Researcher: The target is the KEOPS complex Pcc1-like subunit from Methanosarcinales: MKLSSESVILMDDPEAVYRSILPELESTVTDRSSVDVEVRESSLVMRVSSDDIISMRSTLNTWLRLIQIAHDVCVVGRSAFKGA

The starting nanobody is: EVQLVESGGGLVQPGGSLTLSCAASGFTFSNYVMAWYRQAPGKKRELVAGITVRGRTVYMDSVKGRFTISRDNAKNSVYLQMNSLRAEDTAVYYCATQLGLPGIAIVNDPDLLWGQGTLVTVSS

Predicted structure:
Amino acid sequence: MKLSSESVILMDDPEAVYRSILPELESTVTDRSSVDVEVRESSLVMRVSSDDIISMRSTLNTWLRLIQIAHDVCVVGRSAFKGA
Amino acid sequence: EVQLVESGGGLVQPGGSLTLSCAASGFTFSNYVMAWYRQAPGKKRELVAGITVRGRTVYMDSVKGRFTISRDNAKNSVYLQMNSLRAEDTAVYYCATQLGLPGIAIVNDPDLLWGQGTLVTVSS
């Protein structure tokens, strides 16, 4: 592996977001790049290893978008319980 | 007209205390993770503390137990209470957020929205 990246992503409910993306992590494996996500108390740590910068940027953009979508779903669920 | 405006910096003796404030405008403050960063002369900016939408906090190791980040959504403000200050805490302190990612923040993203900074000098 020639390139690596680590992103520390602060958020509420990192466990719930992780659970939402876990099936995708388990099903999306290639020889050219790898993605690992670790849950911490107030963050997710995403590590990407890739053979080239184009693959690295593509993988990062894809997974950051998946994480944002998962987070938005978690926020909508919380808002539905606040009352109106 | 998105703005972050830091204030409260100044000269303080070692062991002293100081409270930094950051006033936010132009966006829905309550939907965003907020953070304090600092940059000492000749060094890269580094995360000092972060606070999530629901108030979870994270701190760099060297400030744990001495600094406290807090937010007041009614005032669109984030604060950094700094106690037991040391010479190595001397830096320009910046308030930051990530407008493209509501509810999350990537601490090493170069495209964070920054304020102008407020200088903290710890010297006897």

Modeller: Every structure and binding effect discussed here is predicted, and none is measured.

Researcher: With the nanobody numbered sequentially, what does R54D/V58W in CDR2 do?

Modeller: It is far inferior to the starting design by the score, so the start remains the parent. Binder R54 forms a salt bridge with target D13; aspartate loses it and brings a negative charge near target D12, which probably repels it. W58 lies against target L10 as valine did, and its share of the loss is unknown.

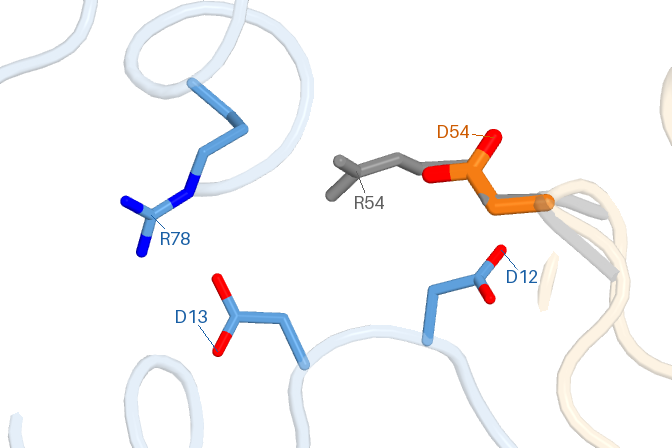
R54D beside target D12, D13 and R78, with the old side chain gray, the new one orange and target residues blue. Throughout, dashed lines are the polar contacts of just the one model drawn; only those that persist from model to model count as bonds in the text.

Researcher: What about V53P?

Modeller: By the score it is superior, and it becomes the parent. Proline, which has no backbone NH, gives up valine's backbone hydrogen bond to target D12. Meanwhile binder R56 gains packing and a hydrogen bond with D12, and binder L101 loosens from target Q68. Proline may hold CDR2 in a favorable shape.

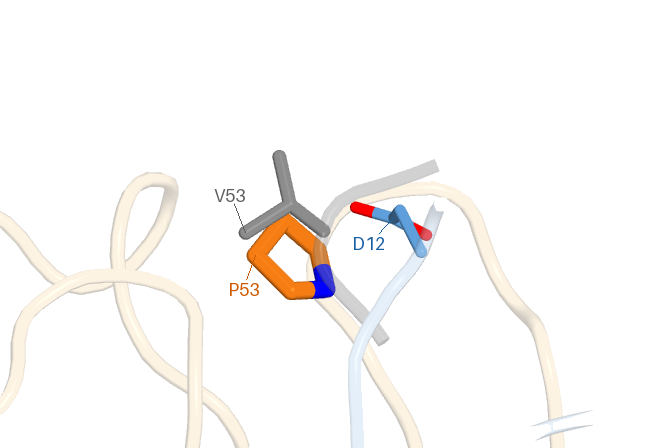
V53P next to target D12.

Researcher: And L101D/P102L, in CDR3?

Modeller: That pair is far inferior by the score. Position 101 only grazes target Q68 either way, while L102 keeps the backbone hydrogen bond to Q68 and adds one to target H71. These contacts don't explain the drop, though losing proline's rigidity might.

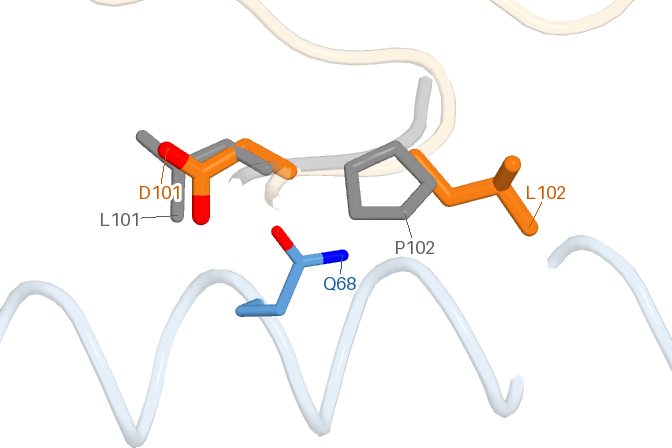
L101D and P102L near target Q68.

Researcher: How does P53R fare?

Modeller: It is inferior by the score, so proline stays. Both residues merely brush target D12, and arginine adds only a glancing contact with target V75. It forms no salt bridge, so it may surrender proline's backbone restraint for little return.

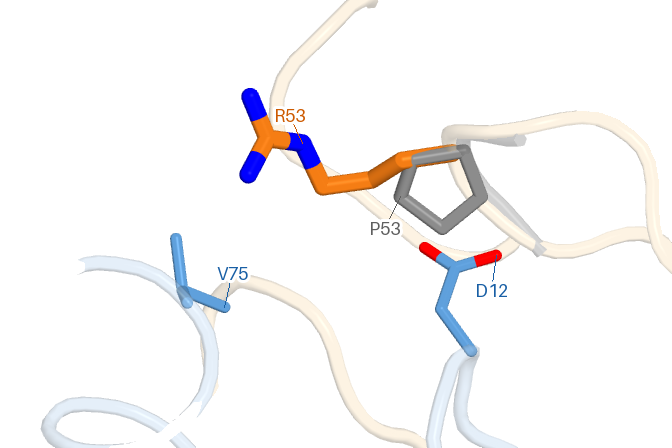
P53R with target D12 and V75.

Researcher: What happens with L101G/P102Y?

Modeller: The result is far inferior to the parent by the score. Position 101 still hardly reaches target Q68, and the backbone hydrogen bond from 102 switches from Q68 to target H71. Adding glycine while removing proline could leave CDR3 too flexible, but this step doesn't separate the edits.

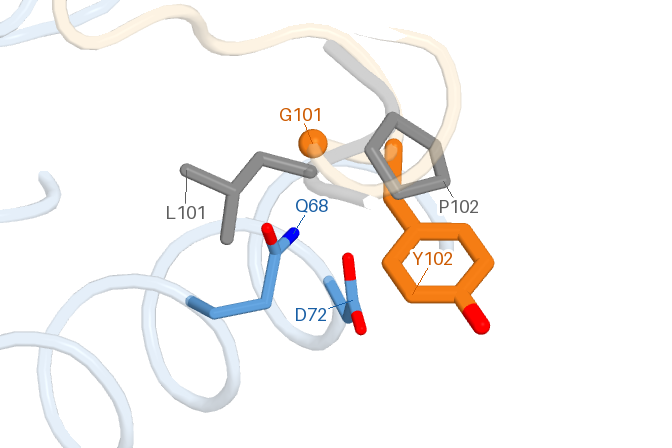
L101G and P102Y beside target Q68 and D72.

Researcher: And T57V/G100Y/G103N?

Modeller: By the score, this step is inferior. V57 preserves threonine's backbone hydrogen bond to target S42. Y100 finds no lasting contact where glycine skimmed target Q68, and N103 rests against target H71, which glycine touched only lightly. No clear cause emerges, although either glycine may allow a bend that larger residues resist.

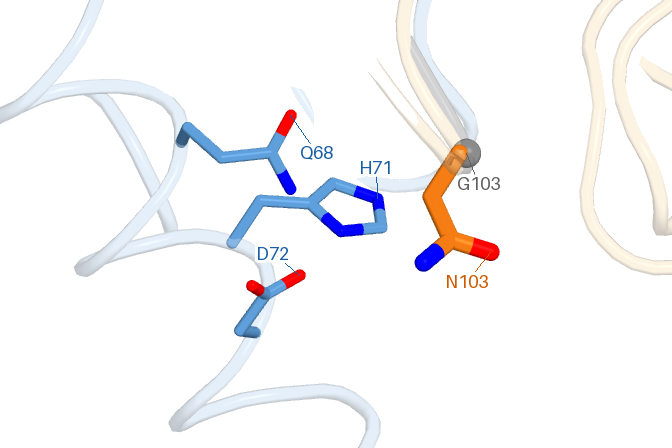
G103N near target Q68, H71 and D72.

Researcher: What does L101V/G103Q/N108G give?

Modeller: A design far inferior by the score. Binder N108 lay against target S7 and V8 and hydrogen-bonded to the backbone of target E6 and V8; glycine loses all of that. Q103 meets target H71, but V101 has no stable contact. Binder P102 also loses its bond to target Q68, and binder I106 its packing against target S7. Together these losses plausibly explain the fall.

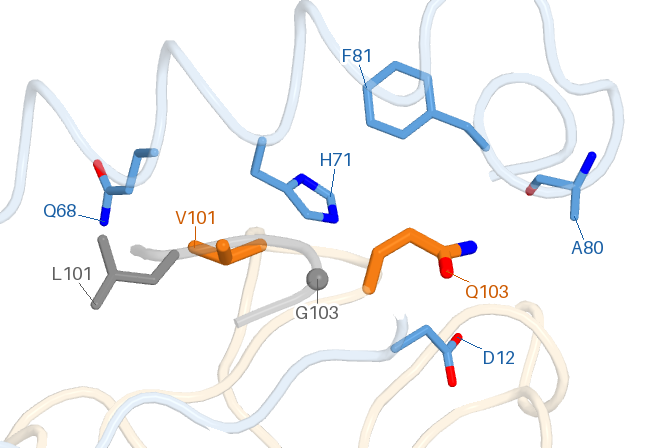
L101V and G103Q with target residues including D12, Q68 and H71.

Researcher: How about L101N/A105L?

Modeller: This pair is superior by the score and is carried forward. L105 retains alanine's backbone pairing with target L10 and now packs against that residue too, while N101 sits more snugly against target Q68 than leucine did. Binder R56 lets go of target D12, and binder I106 of target S7. The hydrophobic contact between two leucines is an appealing explanation, but either edit could be responsible.

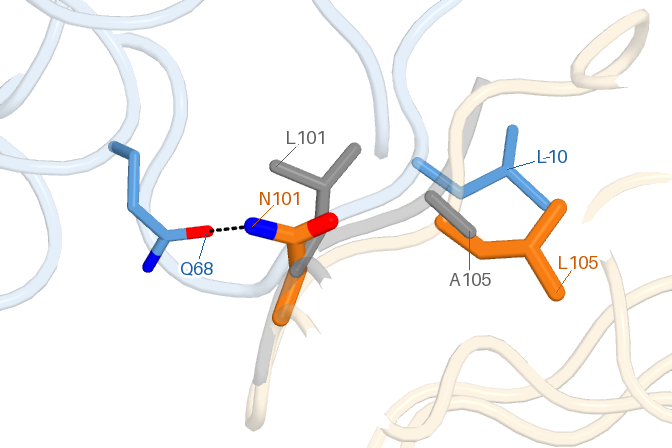
L101N and A105L with target L10 and Q68.

Researcher: What comes of V33L/T52R/G103L?

Modeller: It is far inferior by the score, and the nanobody can't be placed reliably on the target. In the parent, V33 touches target L10, T52 fits against target M11 and hydrogen-bonds to target D12, and G103's backbone bonds to target H71. Enlarging all three may crowd the interface, though there are no trustworthy new contacts to confirm that.

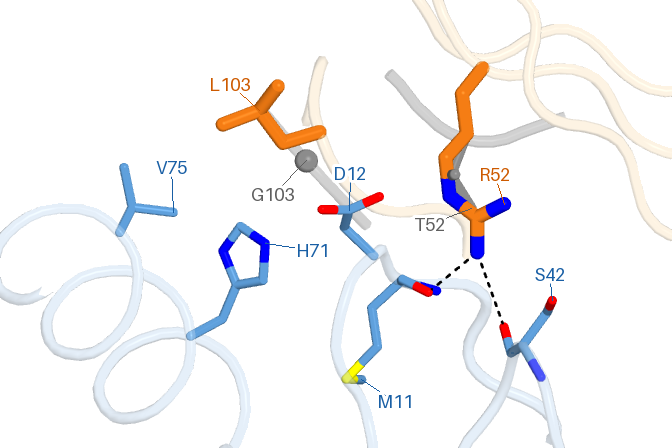
T52R and G103L with target residues including M11, D12 and H71.

Researcher: And Q98D/N101Y/I104L?

Modeller: Superior by the score, this becomes the new parent. Position 101 trades target Q68 for target L64, a hydrophobic helix residue that should suit tyrosine's ring. L104 keeps isoleucine's contacts with target I9, M11, Q68 and H71, and position 98 has no persistent target contact before or after. Y101 changes the contacts most visibly, but the gain belongs to the set.

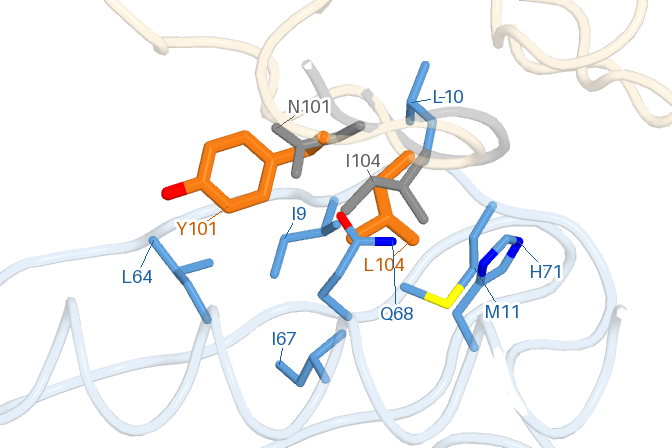
N101Y and I104L among target residues including I9, M11, L64, Q68 and H71.

Researcher: What does P102L/G103Y/L105Y do?

Modeller: It leaves the design far inferior by the score. L102 loses proline's backbone hydrogen bond to target Q68, and binder R54 stops packing against target R78. Y103 leans on target H71, which glycine only skimmed, while Y105 keeps leucine's contacts with target L10. So much added bulk may distort the loop.

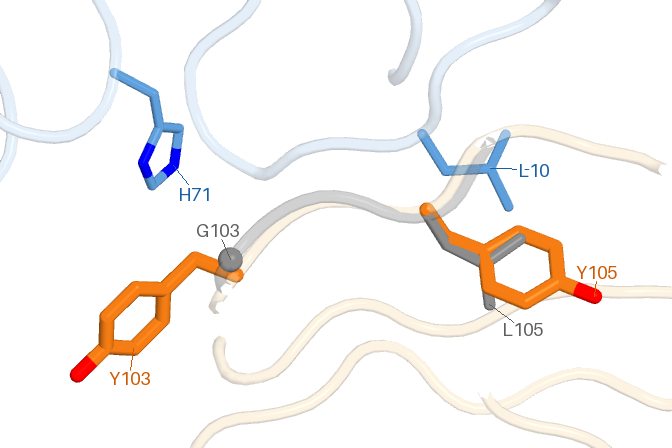
G103Y and L105Y beside target L10 and H71.

Researcher: How does R54T/G103Y compare?

Modeller: By the score it is inferior to the parent. T54 keeps the backbone bond to target D12 and adds another hydrogen bond there, but forfeits the salt bridge to target D13 and the packing against target R78. Y103 gains packing with target H71 and V76. Losing the charge, the glycine or both may outweigh those additions.

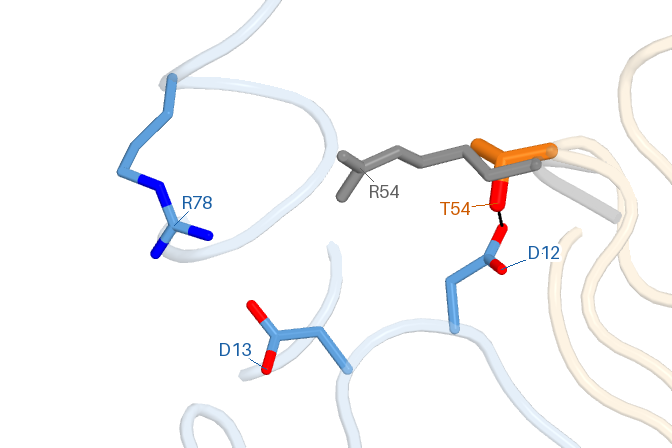
R54T near target D12, D13 and R78.

Researcher: And P53H/R54Q/P102L?

Modeller: That combination is also inferior by the score. H53 brushes target D12 as proline did, and L102 retains the backbone bond to target Q68. Q54 still holds D12 but loses arginine's contacts with target D13 and R78. This fits a useful role for the salt bridge, although two prolines disappear in the same step.

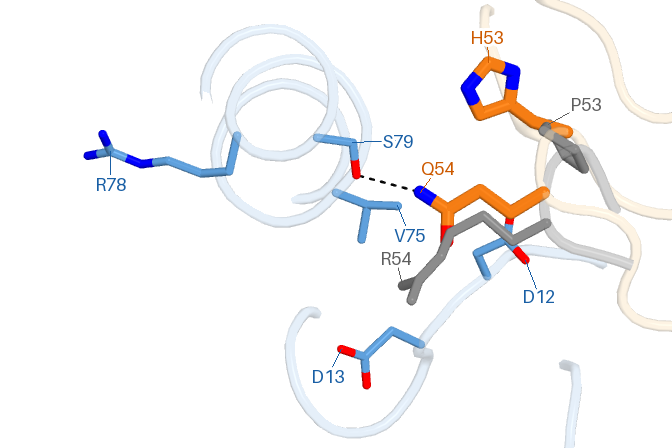
P53H and R54Q with target residues including D12, D13 and R78.

Researcher: What about T52V?

Modeller: It is about level by the score, and the parent is kept. Valine replaces threonine's hydroxyl with a methyl, losing the hydrogen bond to target D12. It still packs against target M11 and D12 and adds target L10, while binder P53 settles against D12. The extra packing may offset the lost bond.

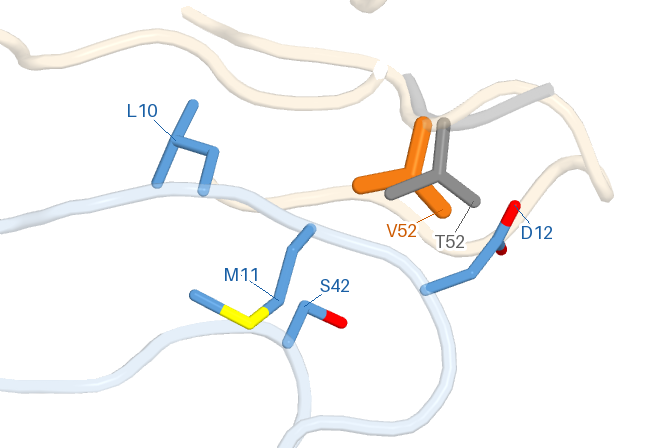
T52V among target L10, M11, D12 and S42.

Researcher: How does I106K turn out?

Modeller: Lysine is inferior by the score. Isoleucine spans target I9 on the strand and target L64 on the helix. Lysine keeps I9 but exchanges L64 for target S7, and binder L104 picks up target I67. A charged side chain probably suits this hydrophobic patch less well.

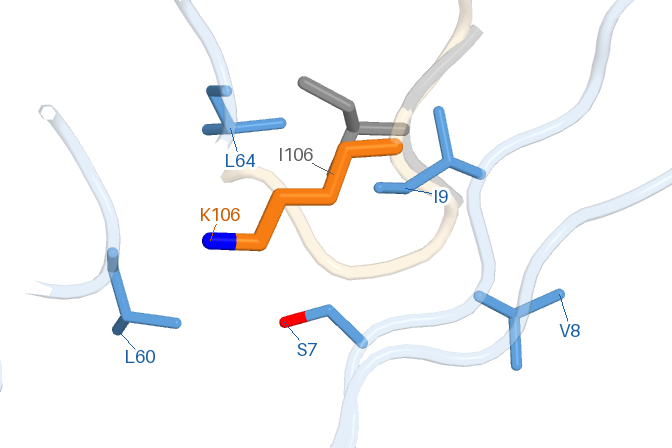
I106K with target residues including S7, I9 and L64.

Researcher: And V107A?

Modeller: The score is essentially unchanged, so valine stays. Alanine maintains the backbone pairing and packing with target V8, although both it and binder L105 lose their packing against target L10. That suggests the backbone matters more than side-chain size at 107, and it cautions against crediting the earlier gain to L105's packing alone.

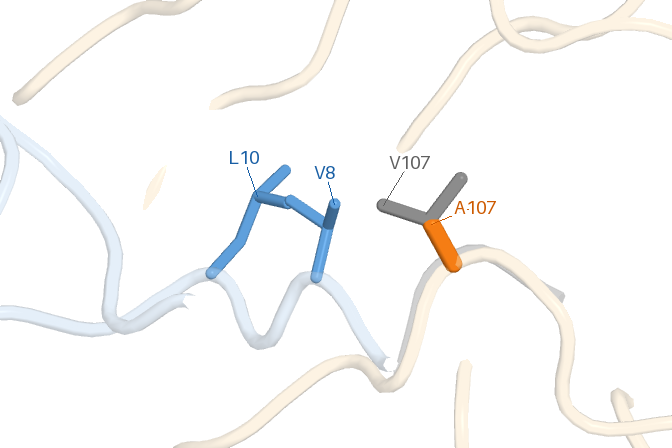
V107A beside target V8 and L10.

Researcher: Which design is best overall?

Modeller: The one carrying V53P/Q98D/L101Y/I104L/A105L relative to the start. It is far superior to the start by the score, and its interface is predicted with confidence.

Its sequence is: EVQLVESGGGLVQPGGSLTLSCAASGFTFSNYVMAWYRQAPGKKRELVAGITPRGRTVYMDSVKGRFTISRDNAKNSVYLQMNSLRAEDTAVYYCATDLGYPGLLIVNDPDLLWGQGTLVTVSS

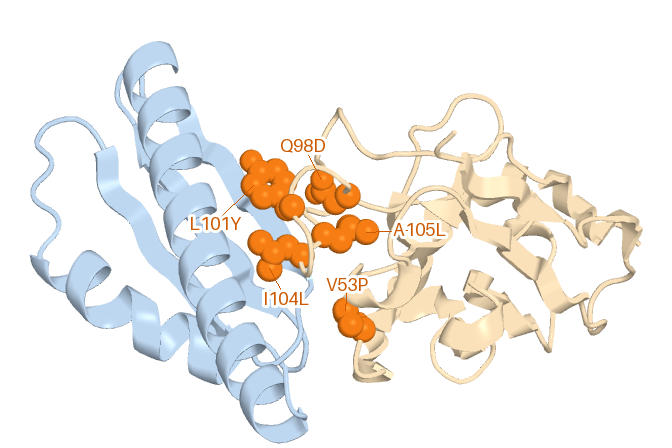
The final complex, with the target pale blue, the binder pale orange and side chains that differ from the start as orange spheres.

Researcher: What does this target want from a binder?

Modeller: The predictions favor a CDR3 whose backbone at 105 and 107 pairs with the target strand at L10 and V8. Hydrophobic side chains surround that pairing: binder V33, V58, L105 and V107 cover target L10, binder L104 reaches target I9, M11, Q68 and H71, and binder I106 and Y101 meet target L64. In CDR2 they favor proline at 53, the only gain isolated by a single edit, and apparently arginine at 54, facing target D13. Valine at 52 and alanine at 107 are each tolerated.

They disfavor lysine at binder 106, arginine at 53 and, probably, a negative charge at 54. Binder P102 and G103 also look worth keeping: every step replacing either is inferior by the score, even with added contacts, though always alongside other edits. The predictions thus appear to favor adding hydrophobic contact while preserving the residues that shape the loops.